# Interface mutations in a nanobody designed against a Mollicutes thioredoxin

The binder covered a patch of thioredoxin made largely of loops, including the one that bears the tryptophan and first cysteine of its redox motif. This surface offered nonpolar side chains, exposed backbone groups and several acidic residues.

Target sequence: MAEMIKVSTKAEFDKLISEGKTFVDFNATWCGPCKMQMPLVHMLSQKTEGVKFIDLDVDLVPEVAQQYQIMSIPTLMLFEEGKELKKNVGFMDPTKLDNFIK

Starting nanobody (VHH) sequence: QVQLVETGGGLVQAGGSLRLSCVASGGSASPPYEGWFRQAPGKERDFVAGITLKGLKTYYQDSVKGRFTISRDNAKNTVYLQMNSLKPEDTAVYYCKAGIKEVNPGENFIIVWGRGTLVTVSS

This is the structural model for those sequences.
């Protein structure tokens, strides 16, 4: 069973995205759509090999959210070797998630 | 479009008190979530306290529990942070943040920040 990695610092986040492919879920505990998104992201993580999955709480690590100009949540991003590959602002259903991670 | 303006910062002696205010304007209703954050010199911005309109639920960073109180005056559309028993380590720029629910499809929340107000606590 794969686990979402919850980061608490910018340094931890930067280290995690620096190697390989990383999926990031920008969210907050008060955000209803984010709570609907998280189970779908968790299901995606269980069927996807070779990708790290990060739970980025914009209240817990606001400096990362500012760095990537996250002005709306949920926002989902895909990184490879420390570089942004894709960004989606807003909720993604399972079909969109499957296409996004490819 | 919602705008947030913080007031109430300043210089205060250790052990003293300050009350910060954050006035929200430009929206149709009170934001569903409002919070206070702070950034000390050379440090990252940290959560301090938050409040939701749903039953006035409040949240606090452990280091401020019992000393700081977040509250809201709905008539004035203003959120307060009452800071008591202030310590030098509370010195920081304090920022107000709001989460605004979008009405359109997508069910997103827009994040809005204030410009900040400086609090300096001297020993």
């Amino acid at each position: 069973m794969a686990e979402m990695i919850k980061v608490s610092t910018k340094a931890e986040f930067d280290k995690l995205i620096s190697e390989g492919k990383t999926f990031v879920d920008f969210n907050a505990t008060w955000c209803g759509p984010c709570k609907m998104q998280m189970p779908l992201v968790h299901m995606l993580s269980q069927k996807t090999e070779g990708v790290k999955f990060i739970d980025l709480d914009v209240d817990l690590v606001p400096e990362v959210a500012q760095q990537y100009q996250i002005m709306s949540i949920p926002t989902l991003m895909l990184f490879e070797e420390g570089k942004e590959l894709k960004k989606n602002v807003g909720f993604m259903d399972p079909t969109k998630l499957d296409n996004f991670i490819k | 479009q919602v705008q947030l303006v913080e007031t109430g910062g300043g210089l205060v002696q250790a052990g003293g008190s300050l009350r910060l205010s954050c006035v929200a304007s430009g929206g149709s209703a009170s934001p569903p979530y409002e919070g206070w954050f702070r950034q000390a010199p050379g440090k990252e911005r940290d959560f301090v306290a938050g409040i939701t309109l749903k039953g006035l639920k409040t949240y606090y960073q452990d280091s401020v529990k019992g000393r700081f109180t977040i509250s809201r005056d709905n008539a004035k559309n203003t959120v307060y942070l009452q800071m008591n028993s202030l310590k030098p380590e509370d010195t920081a720029v304090y920022y107000c943040k709001a989460g605004i629910k979008e009405v359109n499809p997508g069910e997103n929340f827009i994040i809005v920040w204030g410009r900040g107000t400086l609090v300096t606590v001297s020993s």

Residues are numbered sequentially along each chain, without an antibody numbering scheme. All structures and effects on binding described here came from computation, and none was measured. Each candidate was made from, and compared with, the best design up to that point, called the parent.

In the starting model, the binder's CDR3 ran alongside a target loop, forming backbone hydrogen bonds from binder Phe109 to target Ile73 and from binder Ile111 to target Met71. Binder Tyr33 lay against target Trp30, and binder Lys97 paired with target Asp59. In the binder's framework, Phe37 rested on target Asp59 and Pro62, while Glu44 sat against the like-charged target Glu63.

## CDR3 beside target Met71

Leucine in place of binder Ile110 left predicted binding about as strong as the parent's. Both side chains only grazed target Met71 and Ser72, so moving the branch point probably altered little at the interface. The parent was kept.

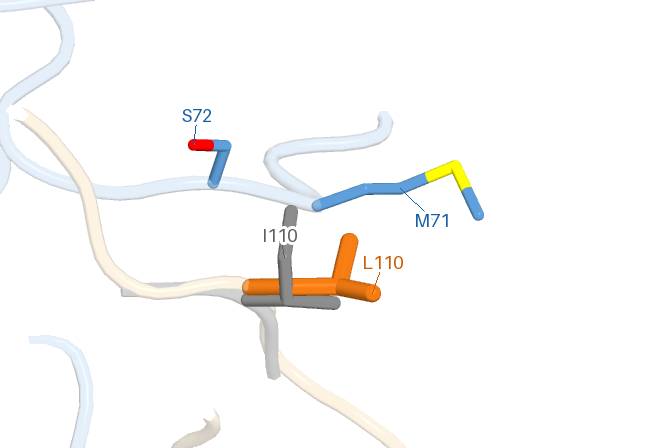
Leucine in place of binder Ile110 near target Met71 and Ser72, with the old side chain gray, the new one orange and target residues blue. Only one of the repeated predictions is pictured each time, with dashes for its possible hydrogen bonds; some don't hold up in repeat predictions, and the text doesn't count them.

Once valine stood in place of binder Ile111, the modelled interaction was weakened. Ile111 had formed a backbone hydrogen bond with target Met71, and the valine candidate could not be placed reliably. Valine retains the same backbone groups but is one carbon shorter, which suggested that the fit of the side chain also mattered.

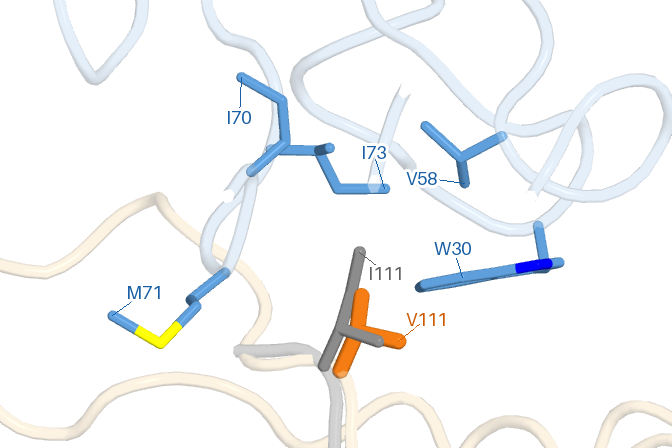
Valine in place of binder Ile111, with target Trp30, Val58, Ile70, Met71 and Ile73.

## The surroundings of target Trp30

The binder with methionine in place of Gly99 was predicted to underperform the parent by a wide margin. This CDR3 glycine had lightly brushed target Trp30, and no dependable complex emerged after the mutation. A side chain here may have crowded the tryptophan or restricted a backbone shape that glycine allowed.

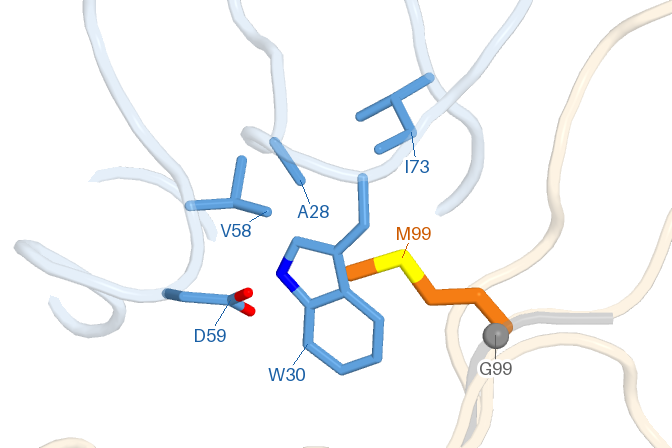
Methionine in place of binder Gly99, with target Trp30, Val58, Asp59 and Ile73.

The candidate carrying asparagine in place of binder Tyr33 was expected to bind far less tightly. The CDR1 tyrosine had lain against target Trp30, whereas the position of the mutated binder was uncertain. A short polar amide would be a poor substitute for a broad ring next to an indole.

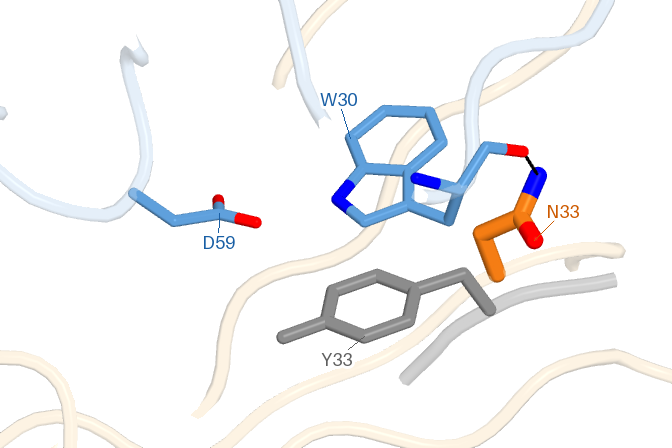
Asparagine in place of binder Tyr33, with target Trp30 and Asp59.

With asparagine in place of binder Tyr33 and leucine in place of binder Ile110 together, computed affinity fell sharply. Neither the contact with target Trp30 nor the glancing ones with target Met71 and Ser72 could be confirmed. The single mutations pointed to asparagine as the cause, with leucine offering no rescue.

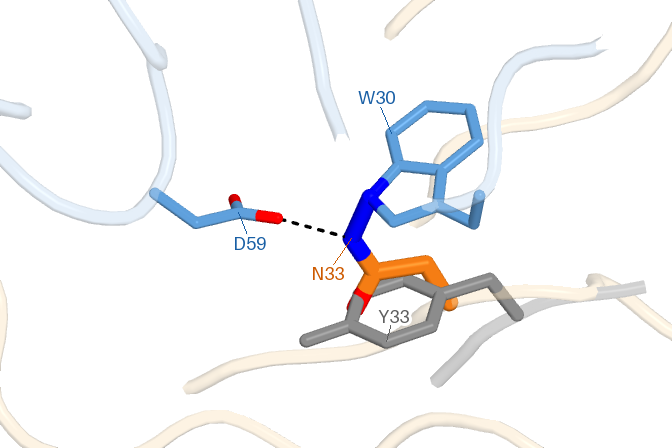
Asparagine in place of binder Tyr33 in the double mutant, with target Trp30 and Asp59.

Histidine in place of binder Tyr33, combined with tyrosine in place of binder Ile111, rendered the binder much less potent in the prediction. The original residues had engaged target Trp30 and Met71, respectively, and the candidate found no convincing placement. A smaller, more polar ring at the first site or extra bulk at the second could have been responsible.

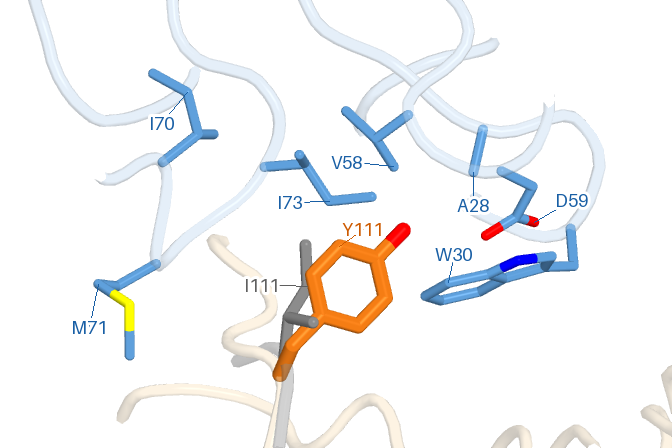
Tyrosine in place of binder Ile111, with target Trp30, Val58, Ile70, Met71 and Ile73.

## CDR3 along target Met71 to Ile73

Once glutamate stood in place of binder Ile111, the predicted interaction was severely undermined. The model no longer supported a definite complex, leaving the backbone bond to target Met71 unconfirmed. A carboxylate would be costly to bury in these largely nonpolar surroundings.

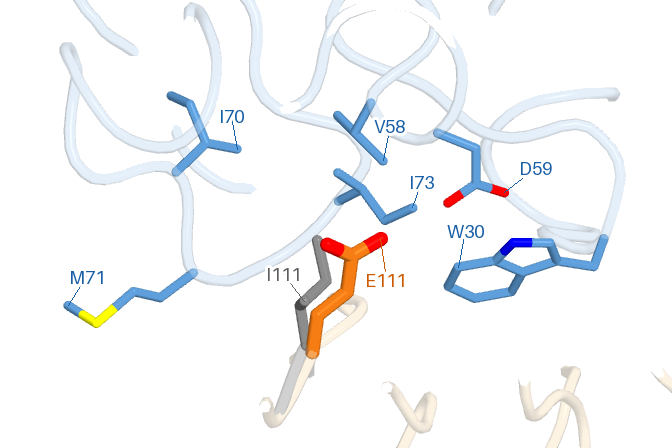
Glutamate in place of binder Ile111, laid onto the parent's pose, with target Trp30, Val58, Asp59, Met71 and Ile73.

The binder with aspartate in place of Asn108 underperformed the parent in the computation. Asn108 had hydrogen-bonded to target Ser72, and the aspartate candidate's contacts were unresolved. The two residues are similar in shape, so the added charge or the loss of the amide's hydrogen-bond donor was a plausible cause.

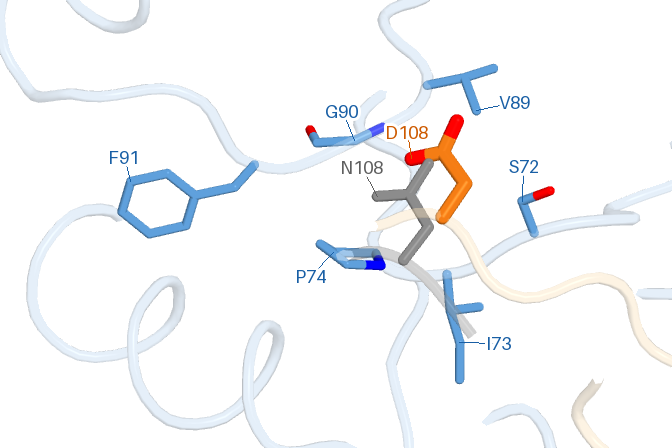
Aspartate in place of binder Asn108, with target Ser72, Pro74, Gly90 and Phe91.

The candidate with tryptophan in place of binder Phe109 was predicted to bind less tightly. The phenyl ring had nestled against target Trp30, Cys31 and Pro33 while the residue's backbone bonded to target Ile73. No trustworthy arrangement was obtained with tryptophan, whose double ring may have been too large for the site.

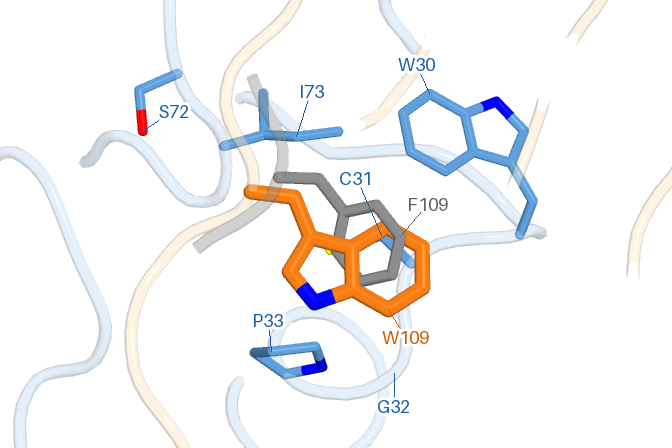
Tryptophan in place of binder Phe109, with target Trp30, Cys31, Pro33 and Ile73.

With threonine in place of binder Tyr33 and alanine in place of binder Gly106, expected affinity dropped steeply, and the binding geometry became uncertain. Gly106 had made no persistent target contact, so loss of the tyrosine ring beside target Trp30 was the likelier explanation. An effect of alanine on the shape of CDR3 could not be excluded.

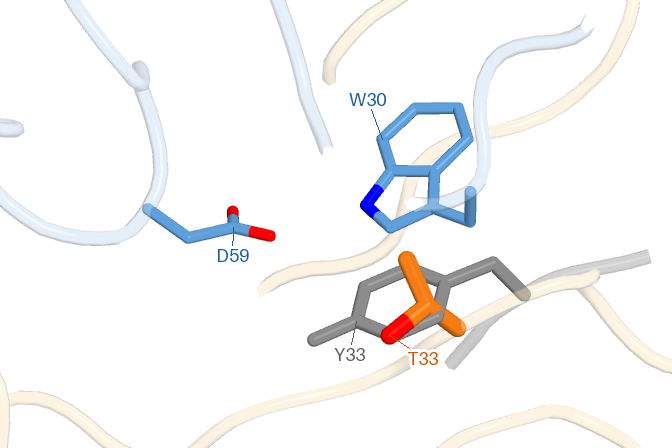
Threonine in place of binder Tyr33, with target Trp30 and Asp59.

Phenylalanine in place of binder Gly99 made the binder a far weaker partner in the model. The glycine's light touch on target Trp30 gave way to a complex that could not be defined. Together with the methionine result, this suggested little room for a large side chain, even a hydrophobic one.

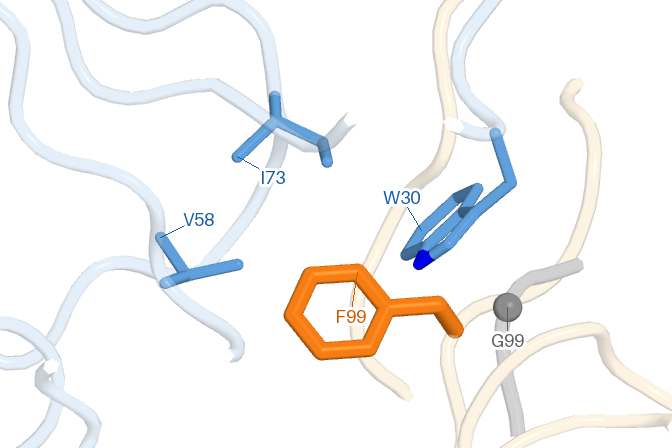
Phenylalanine in place of binder Gly99, with target Trp30, Val58 and Ile73.

Once valine stood in place of binder Phe109 and arginine in place of binder Ile111, the computed interaction was greatly weakened. These positions had supplied the backbone bonds to target Ile73 and Met71, and neither bond could be established for the candidate. A long, charged arginine seemed ill suited to the isoleucine's site, although neither mutation was tried alone.

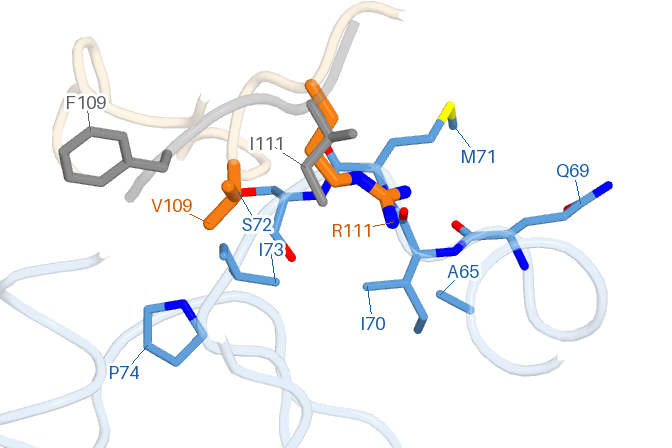
Valine and arginine in place of binder Phe109 and Ile111, laid onto the parent's pose, with target Ile70, Met71, Ser72 and Ile73.

The binder with isoleucine in place of Phe109 was predicted to outbind the parent. Isoleucine kept the backbone bond to target Ile73 and the contacts with target Trp30, Cys31 and Pro33, and it also packed against Ile73 itself. An aromatic ring was thus dispensable, and the smaller residue may have settled more easily between the two target loops. This candidate became the parent.

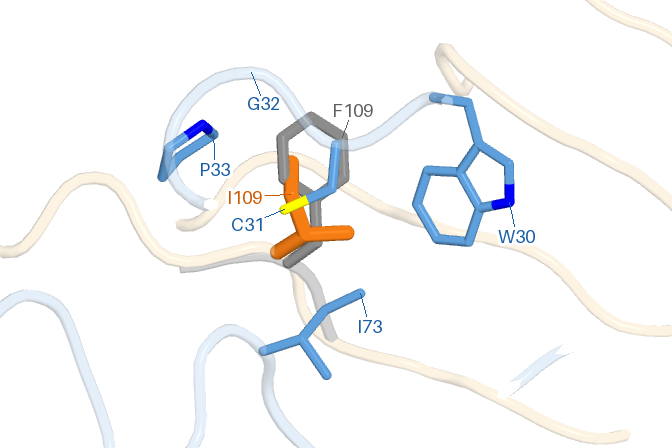
Isoleucine in place of binder Phe109, with target Trp30, Cys31, Pro33 and Ile73.

## Around target Trp30 and Asp59

The candidate with histidine in place of binder Tyr33 and aspartate in place of binder Gly99 was expected to bind much less tightly than the new parent. Both original residues had bordered target Trp30, and the double mutant had no well-defined placement. Reduced ring packing and a new charge near the indole were both possible causes.

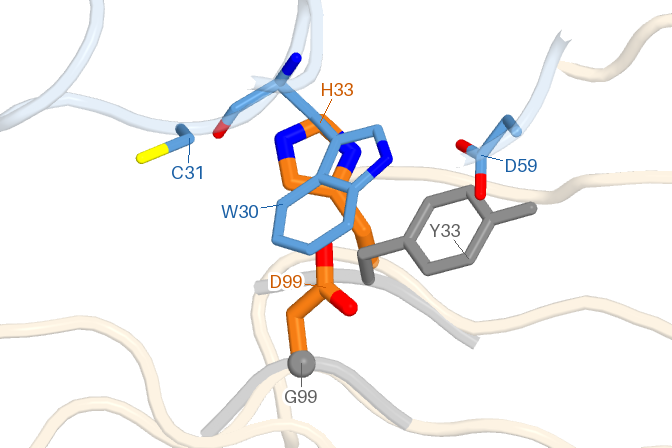
Histidine and aspartate in place of binder Tyr33 and Gly99, laid onto the parent's pose, with target Trp30, Cys31 and Asp59.

As a result of placing aspartate at binder Ile109, predicted affinity decreased greatly. The isoleucine had been surrounded by target Trp30, Cys31, Pro33 and Ile73, and no credible complex was found for its replacement. That nonpolar site probably offered a carboxylate little compensation for shedding its water.

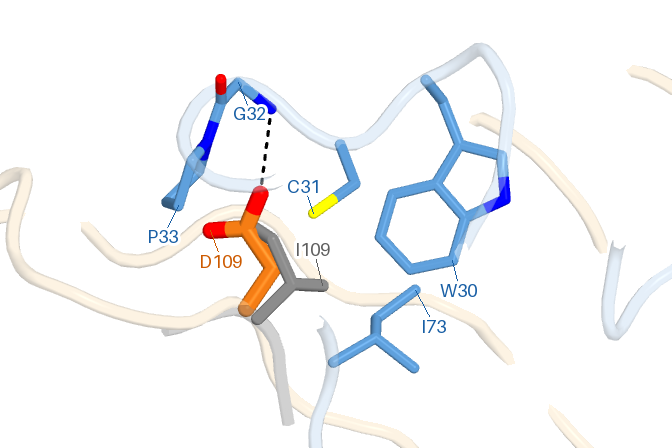
Aspartate in place of binder Ile109, with target Trp30, Cys31, Pro33 and Ile73.

Proline in place of binder Lys97 rendered modelled binding far weaker, with the binder's position left in doubt. Proline could not reproduce the lysine's salt bridge to target Asp59. It also lacks a backbone NH and may have distorted the base of CDR3, so the loss could not be assigned to charge alone.

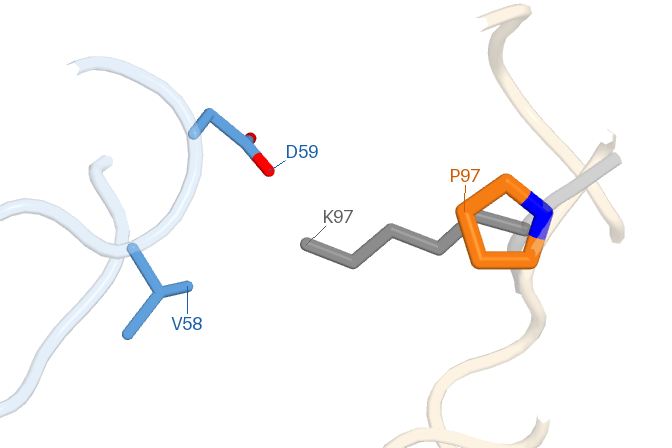
Proline in place of binder Lys97, laid onto the parent's pose, with target Val58 and Asp59.

Once lysine stood in place of binder Tyr33, the predicted interaction deteriorated markedly. The ring contact with target Trp30 was given up, and no reliable pairing with nearby target Asp59 appeared. As with the other replacements here, lysine probably could not match the tyrosine's broad, flat surface.

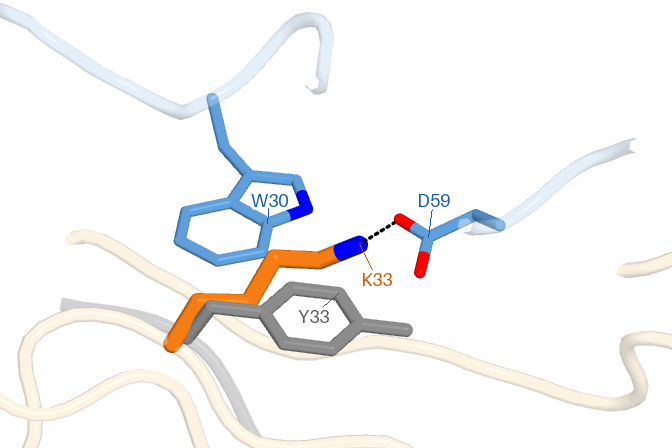
Lysine in place of binder Tyr33, with target Trp30 and Asp59.

## The CDR loops near target Thr29 to Pro33

The binder with leucine in place of Glu34 and glycine in place of Ile109 outbound the parent in the prediction. Neither glutamate nor leucine at binder position 34 made lasting contact with the target. Glycine gave up the isoleucine's packing but retained the backbone bond to target Ile73.

Contacts also shifted elsewhere. Binder Pro32 came to rest against target Trp30, binder Tyr33 exchanged Trp30 for target Asp59, binder Phe37 exchanged Asp59 for target Gln66, and binder Glu44 lost its packing against target Glu63. The binder may have reseated slightly, but these contacts did not clearly explain the gain, and neither mutation could be credited alone. Both were carried forward.

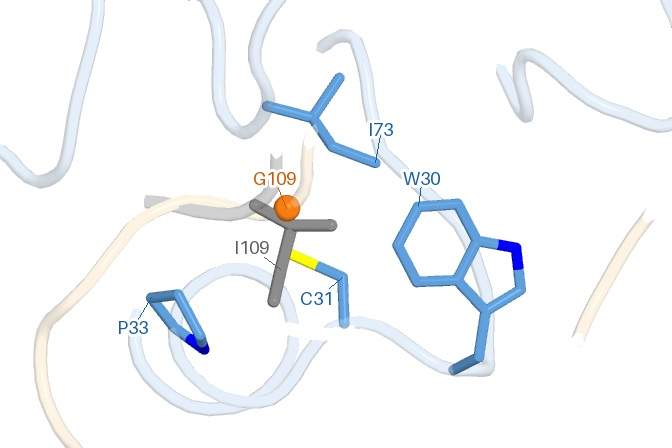
Glycine in place of binder Ile109, with target Trp30, Cys31, Pro33 and Ile73.

The candidate with glutamate in place of binder Thr52 was predicted to bind more tightly than its parent. The CDR2 threonine had no consistent target contact, whereas glutamate hydrogen-bonded to target Thr29, probably because its longer side chain could reach that polar partner. Binder Tyr33, Phe37 and Glu44 regained their contacts with target Trp30, Asp59 and Glu63, respectively. Binder Phe37 left target Gln66, and binder Phe47 left target Pro62 and Glu63. The mutation was retained.

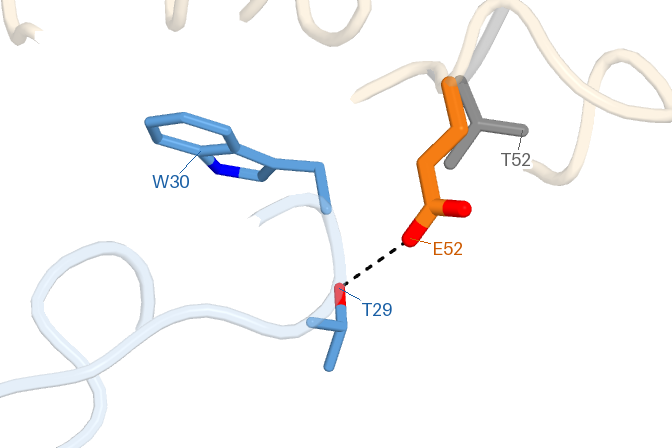
Glutamate in place of binder Thr52, with the parent laid onto the new pose beside target Thr29 and Trp30.

## The assembled interface

The best design overall carried Leu34, Glu52 and Gly109. Its interface was modelled with confidence, and its predicted binding was far stronger than that of the starting nanobody.

Final sequence: QVQLVETGGGLVQAGGSLRLSCVASGGSASPPYLGWFRQAPGKERDFVAGIELKGLKTYYQDSVKGRFTISRDNAKNTVYLQMNSLKPEDTAVYYCKAGIKEVNPGENGIIVWGRGTLVTVSS

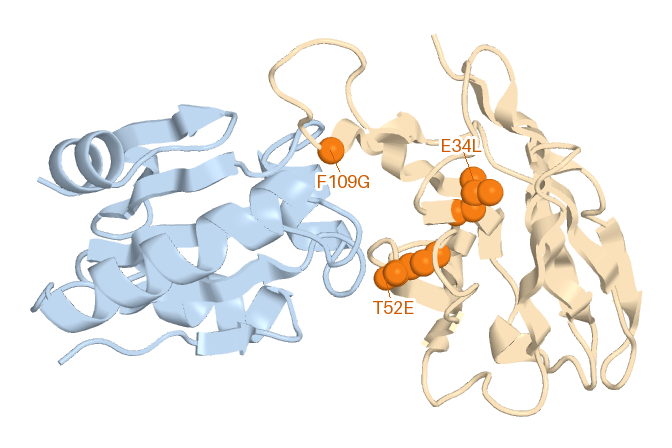
The final complex, with the target pale blue, the binder pale orange and side chains that differ from the start shown as orange spheres.

The predictions favored a CDR3 that paired its backbone with target Met71 and Ile73, with a neutral amide at binder position 108 for target Ser72. Isoleucine was preferred at binder position 111, where it finally contacted target Trp30, Val58 and Met71. Binder position 110 accepted either isoleucine or leucine. At binder position 109, isoleucine improved on phenylalanine, and glycine served well alongside Leu34, suggesting that the backbone bond mattered more than filling the site.

Around target Trp30, the models favored the binder's Tyr33 ring and the compact Gly99. Polar contacts came from binder Lys97, which engaged target Asp59 and the backbone of target Val58, and from binder Glu52 at target Thr29. The binder's framework completed the interface, with Phe37 and Trp113 against target Pro62, Phe47 against target Leu60, Glu44 against target Glu63 and Arg45 against target Gln66, although none of these was varied.

In the binder, the predictions argued against replacing Tyr33 with smaller polar or charged residues, adding bulk at position 99, putting proline at 97 or tryptophan at 109, shortening Ile111, and placing an acidic side chain at 108, 109 or 111.